Biochemist: The target is an Immunity protein 35 domain-containing protein from Streptomyces: MITAEQARRIVETHLARMPAEDDITAAIIRITEHRFGWEFHYQSSTWARTRQTRDLWVGTGPIVVYRRDGSLHQLGGSQFGDTVAAYQRQYDTETSTGRHQTP

The starting design is a 79-residue minibinder: MPGGSLKNLKTKEDLAEAIVEALLEDEEIPMSFEEAEELAEELVDAYKKSRKPGHENYTVFEFVKFALGDIKEIEEKIN

Folding the sequences together gives this model.
């Protein structure tokens, strides 16, 4: 299992690799802890400073990091079934299945 | 054909008008015409800054839906 600090570093590395044609970087604006791991919200560094709607990056889905192995997934939108709730269900299933050892 | 993809809108005014229309047609978040005009001015600028690979495939309505969703989530999570 990984720590919250390790999860943050994984996300920071991922965001640093994103294209930055206009020199605007991604900034983490919120971290929410779940049973599966962490949900990271990010925005343009400009919006993080100004909080003006005109500076908003639209359609930035959250990034989730699975605490078990540090795997990272950038979500595209809730209507495609790639949601935070889906990762929580997967974690709960793996925890229950991992305790069931049948021959 | 009215509307069309975002890349077919040639001026800032054409984009703002299309955004106002999309905002007023959104039944989940009702607003006045004046409110839609004010928000559309900001969303035109947000659109220009959000032109990353993949955003060119959004219709105006899709862009507006994502924008309203993002704003609402930020307001709920911050407050």
């Amino acid at each position: 299992m990984i720590t919250a600090e390790q999860a943050r570093r994984i996300v920071e590395t991922h965001l640093a690799r994103m294209p930055a044609e206009d020199d605007i970087t991604a900034a983490i604006i919120r971290i929410t802890e779940h049973r599966f791991g962490w949900e990271f919200h990010y925005q343009s560094s400009t919006w993080a400073r100004t909080r003006q709607t005109r500076d908003l990056w639209v359609g930035t889905g959250p990034i989730v990091v699975y605490r078990r192995d540090g795997s990272l997934h950038q979500l595209g939108g809730s209507q495609f079934g790639d949601t935070v709730a889906a990762y929580q269900r997967q974690y709960d299933t793996e925890t229950s299945t991992g305790r069931h050892q049948t021959p | 054909m009215p509307g069309g993809s975002l890349k077919n809108l040639k001026t800032k005014e054409d984009l703002a008008e299309a955004i106002v229309e999309a905002l007023l047609e959104d039944e989940e978040i009702p607003m006045s015409f004046e409110e839609a005009e004010e928000l559309a001015e900001e969303l035109v600028d947000a659109y220009k800054k959000s032109r990353k690979p993949g955003h060119e495939n959004y219709t105006v309505f899709e862009f507006v839906k994502f924008a309203l969703g993002d704003i609402k989530e930020i307001e709920e999570k911050i407050n």

How does it sit on the target?

Structural biologist: It has no reliably predicted position, so its contacts are unknown. All structures and binding changes here are computed, not measured.

Biochemist: Does S to E at position 50, in a binder loop, reduce binding?

Structural biologist: Yes, it is predicted to. The placement stays uncertain, so no contact explains why.

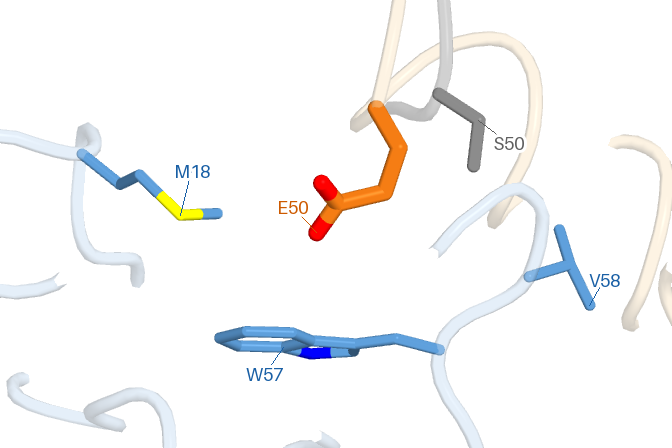
S to E at position 50 near target M18, W57 and V58 (blue), with the old side chain (gray) overlaid on the pose of the new one (orange). These views use one predicted model apiece and draw its polar contacts as dashes; the text follows the consensus of the predictions, so the two can differ.

Biochemist: Is the variant with I to Y at position 74, in helix 3, stronger or weaker than the start?

Structural biologist: Neither, it is predicted to be on par. The tyrosine lies against target I29, Q43, W47 and L56 and hydrogen-bonds to Q43, without evident benefit. The start remains the current lead.

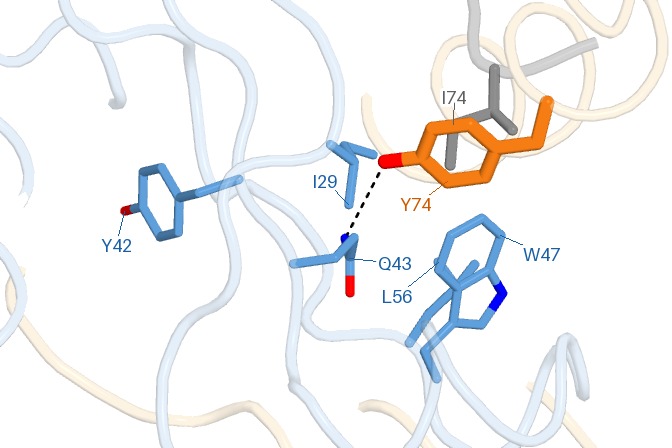
I to Y at position 74, with target I29, Q43, W47 and L56.

Biochemist: Characterise the outcome of A to L at position 46, in helix 2, with F to S at position 63, in helix 3.

Structural biologist: Impaired binding is predicted. No dependable pose emerges, and neither substitution can be blamed alone.

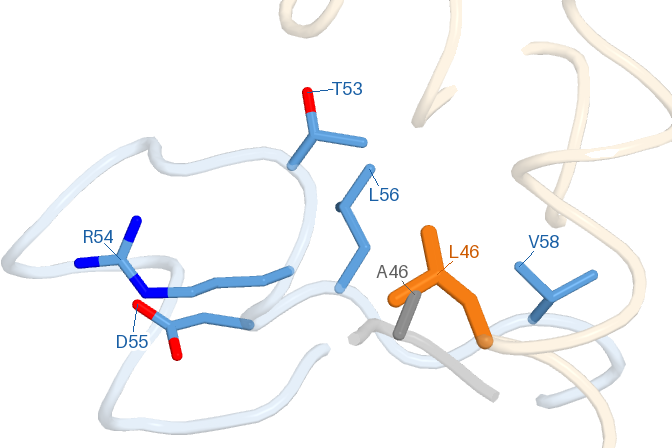
A to L at position 46, with target R54, D55 and L56.

Biochemist: Would E to L at position 42, in helix 2, make a stronger or weaker candidate?

Structural biologist: Weaker, the prediction suggests, with the placement still unresolved.

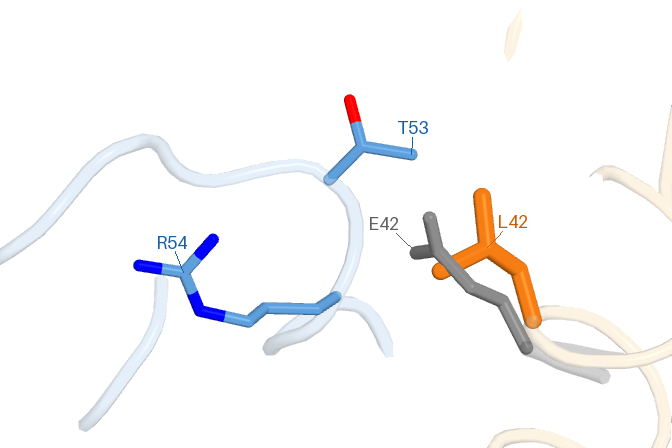
E to L at position 42, old binder overlaid on the new pose, with target T53 and R54.

Biochemist: What is the expected effect of that same substitution plus H to F at loop position 55?

Structural biologist: The pair is expected to diminish binding relative to the start. Again there is no trustworthy interface to interpret.

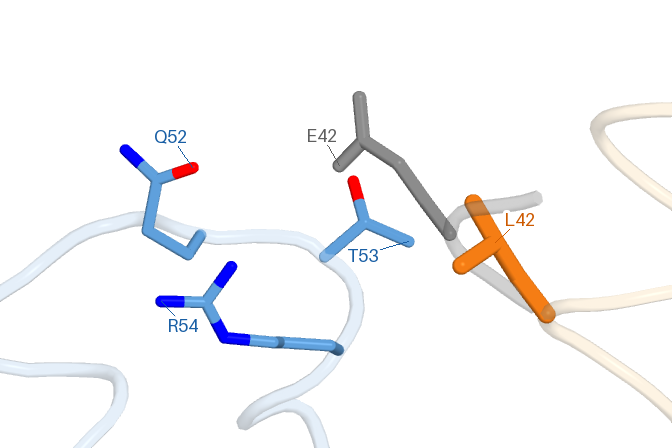
E to L at position 42, with target Q52, T53 and R54.

Biochemist: What's the likely effect of S to M at position 50?

Structural biologist: A predicted loss, with no settled pose. Since glutamate also fares worse, this spot may prefer a small residue.

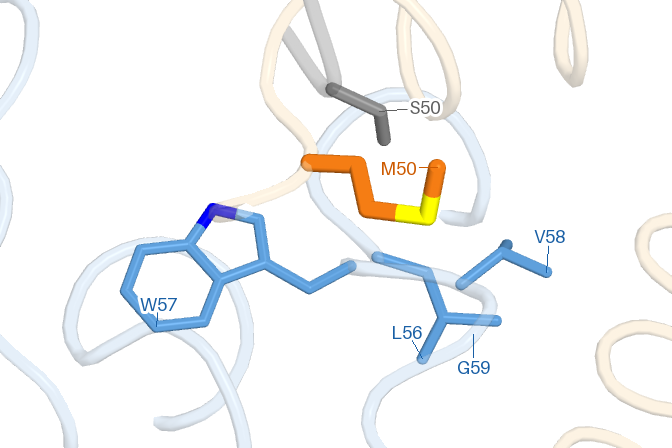
S to M at position 50, with target L56, W57 and V58.

Biochemist: Does F to Q at position 66, in helix 3, reduce binding?

Structural biologist: No, predicted binding increases, making this the current lead. The binder now has a defined pose, with Q66 against target V58, G59 and G77. A polar side chain probably suits the backbone of these glycine-bearing loops better than a bulky ring.

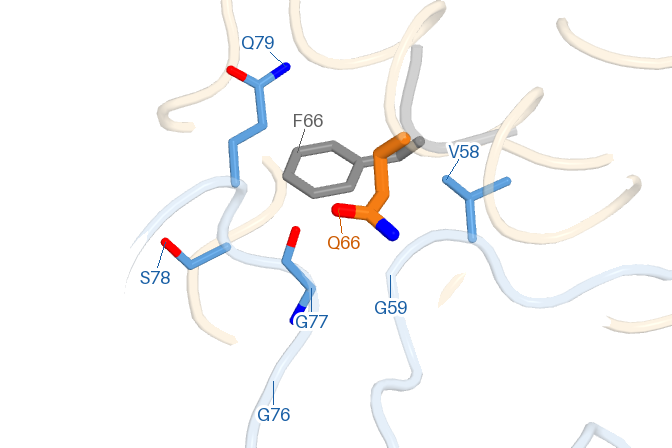
F to Q at position 66, with target V58, G59 and G77.

Biochemist: In helix 3, I78 rests on target I29 and R30. Is I to Q at position 78 stronger or weaker than the current lead?

Structural biologist: About level in the predictions, so it isn't kept. Q78 makes no lasting contact, and binder K77 comes near the like-charged target R30. The isoleucine's packing appears dispensable.

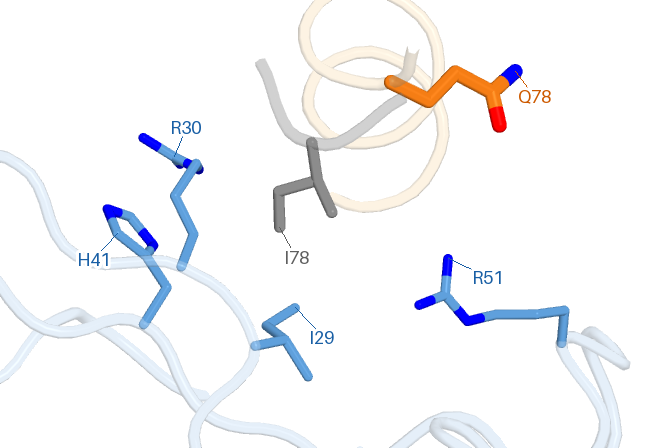
I to Q at position 78, with target I29 and R30.

Biochemist: Binder E42 lies against target T53 and R54 and hydrogen-bonds to their backbone. Characterise E to N at position 42.

Structural biologist: Essentially unchanged predicted binding, so glutamate stays. Asparagine touches both residues and hydrogen-bonds to R54, perhaps filling the same role. Elsewhere, binder S50 and H55 gain hydrogen bonds to the target backbone, and K77 a salt bridge to target E39.

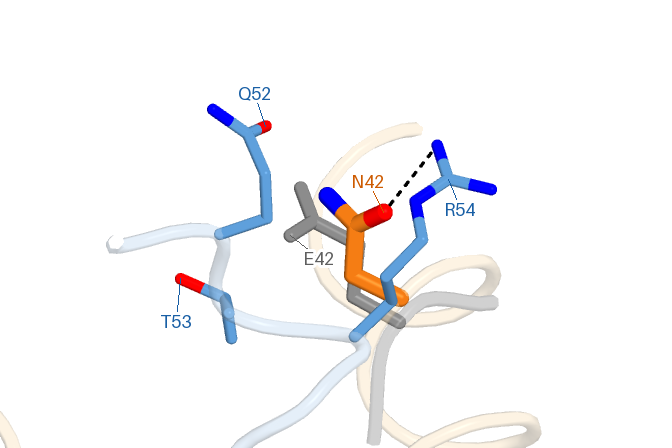
E to N at position 42, with target T53 and R54.

Biochemist: In helix 2, K49 forms a salt bridge with target D55, and its backbone hydrogen-bonds to target W57. Would K to I at position 49 be stronger or weaker?

Structural biologist: Stronger, as modelled, and it becomes the current lead. Isoleucine keeps the backbone bond and nestles against target I24, D55 and W57, so covering this largely nonpolar patch seems worth more than the charge pair. Binder S50 and Q66 also gain hydrogen bonds to the backbone of target L56 and S78, respectively.

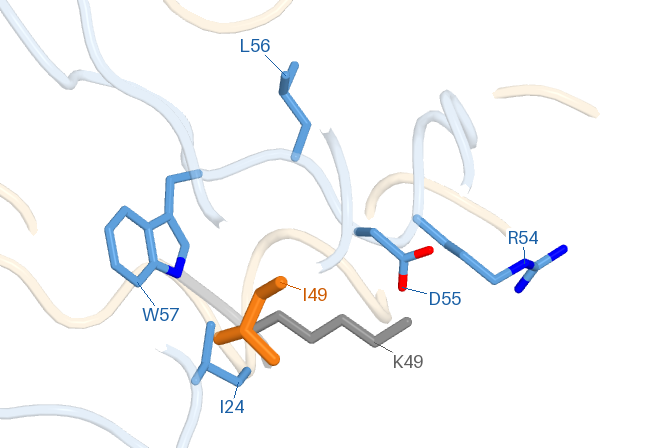
K to I at position 49, with target I24, D55 and W57.

Biochemist: Binder E42 still bonds to the backbone of target T53 and R54. What is the expected effect of E to V at position 42?

Structural biologist: It is expected to diminish binding, and is dropped. Valine touches both residues, and binder I71 reaches target T53, but the hydrogen bonds vanish. Alongside the leucine and asparagine trials, this suggests that position 42 needs a polar group.

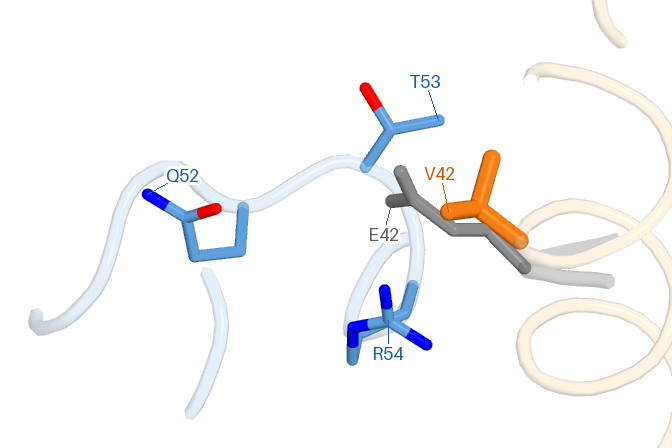
E to V at position 42, with target T53 and R54.

Biochemist: In helix 3, E73 only grazes target H41. What's the likely effect of E to F at position 73?

Structural biologist: A predicted gain, which is carried forward. Phenylalanine settles against H41, on a target strand, and its flat ring plausibly covers the histidine better than a carboxylate can.

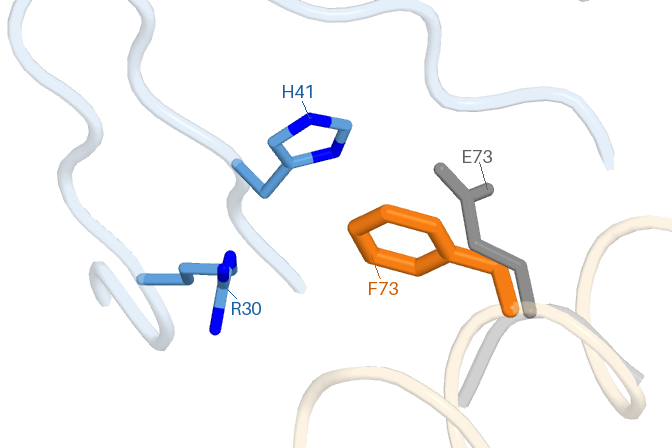
E to F at position 73, with target R30 and H41.

Biochemist: Binder Q66 now touches target V58, G59, G77 and Q79, hydrogen-bonding to the Q79 backbone. Does Q to N at position 66 reduce binding?

Structural biologist: No, predicted binding holds, and glutamine stays. The shorter amide touches target G59 and bonds to the S78 backbone, apparently an adequate exchange.

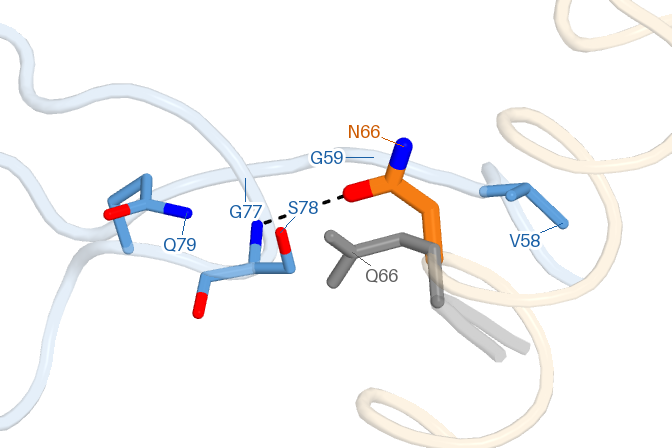
Q to N at position 66, with target G59, S78 and Q79.

Biochemist: Binder Q66 has those same contacts, and I74 leans on target W47. Is Q to E at position 66 with I to L at position 74 stronger or weaker?

Structural biologist: Neither, by computation, so the current lead stands. E66 meets target G59 and G77, and L74 still meets W47. Both keep their predecessors' size, which may be why the pair is tolerated.

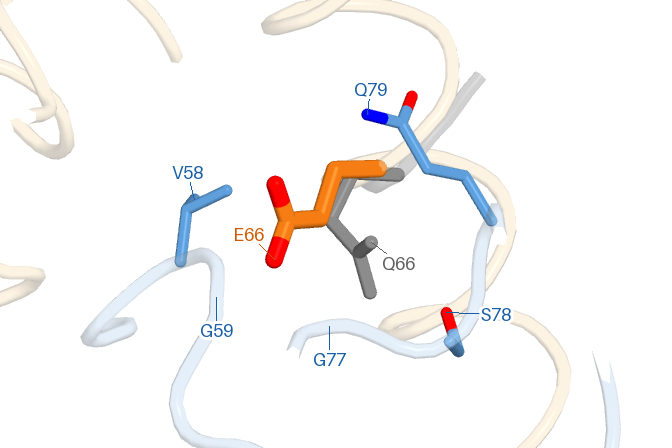
Q to E at position 66, with target G59 and G77.

Biochemist: In the binder's loops, M1 has no consistent target contact and H55 rests on target G59. Characterise M to G at position 1 with H to L at position 55.

Structural biologist: Improved binding is predicted, and both join the current lead. G1 still lacks a stable contact, and L55 only brushes target V58. However, binder R51 gains a salt bridge to target D22, a hydrogen bond to the I24 backbone and contact with W57, while binder E42 loses its bonds to the target backbone. The benefit may come indirectly from the loop resettling, though neither substitution can be credited alone.

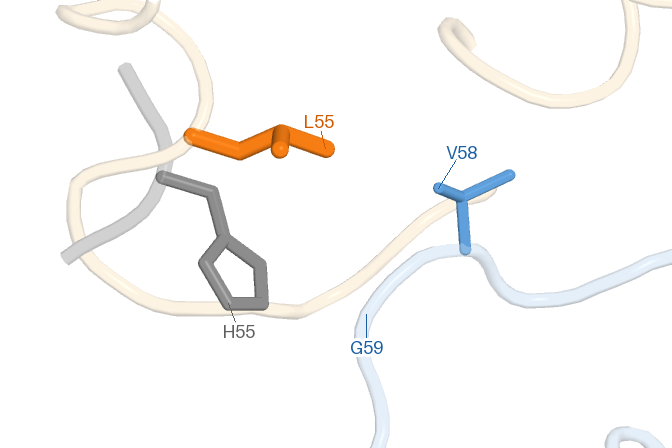
H to L at position 55, with target V58 and G59.

Biochemist: Besides those contacts, binder R51 touches target A20. Its neighbour K52 lies on target G59 and hydrogen-bonds to the G59 and G76 backbone. Would R to A at position 51 with K to W at position 52 be stronger or weaker?

Structural biologist: It seems equivalent in the predictions, and isn't adopted. A51 touches target E21, while W52 lies on target G59 and bonds to the V58 backbone. Binder E42 regains its backbone bonds, possibly offsetting the lost salt bridge.

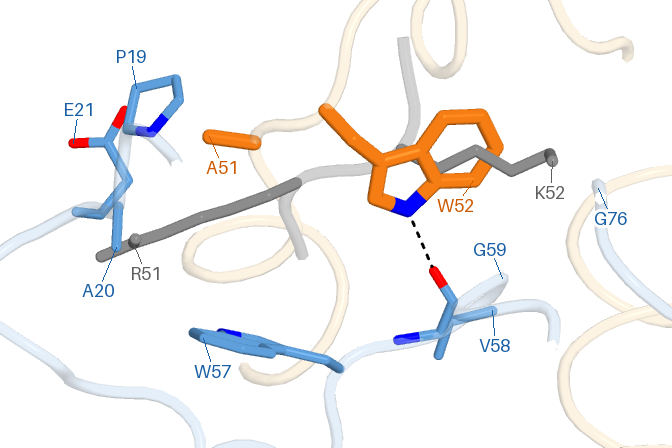
R to A at position 51 and K to W at position 52, with target A20, E21, V58 and G59.

Biochemist: Which design ranks best overall?

Structural biologist: The one carrying G1, I49, L55, Q66 and F73. It is predicted to bind far better than the start, with a confidently modelled interface: GPGGSLKNLKTKEDLAEAIVEALLEDEEIPMSFEEAEELAEELVDAYKISRKPGLENYTVFEFVKQALGDIKFIEEKIN

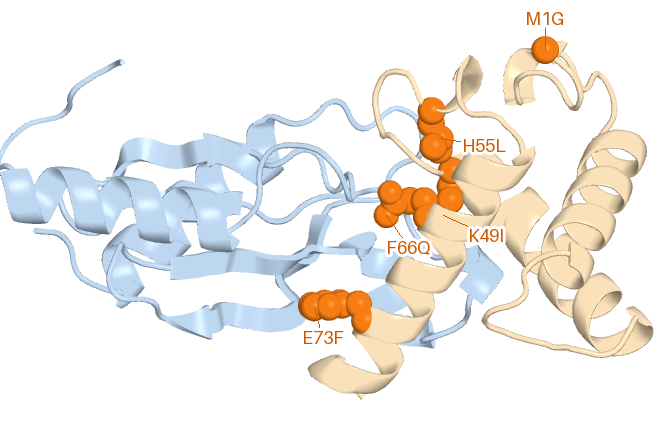
The final complex, target pale blue and binder pale orange, with side chains that differ from the start as orange spheres.

Biochemist: What does this target want from a binder?

Structural biologist: The predictions favor an interface built from helix 2, helix 3 and the loop between them. They reward a hydrophobic residue at position 49 against target I24 and W57, an aromatic at 73 against H41, and a polar residue at 66 beside V58 and G59. Position 42 does best with a hydrogen-bonding side chain facing target T53 and R54, and position 50 with a small serine. L55 is favored together with G1.

Position 74 accepts several bulky side chains against target W47, while 78 and the pair at 51 and 52 tolerate the changes tried. The predictions argue against aliphatic residues at 42, longer ones at 50, phenylalanine at 66, and leucine at 46 combined with serine at 63.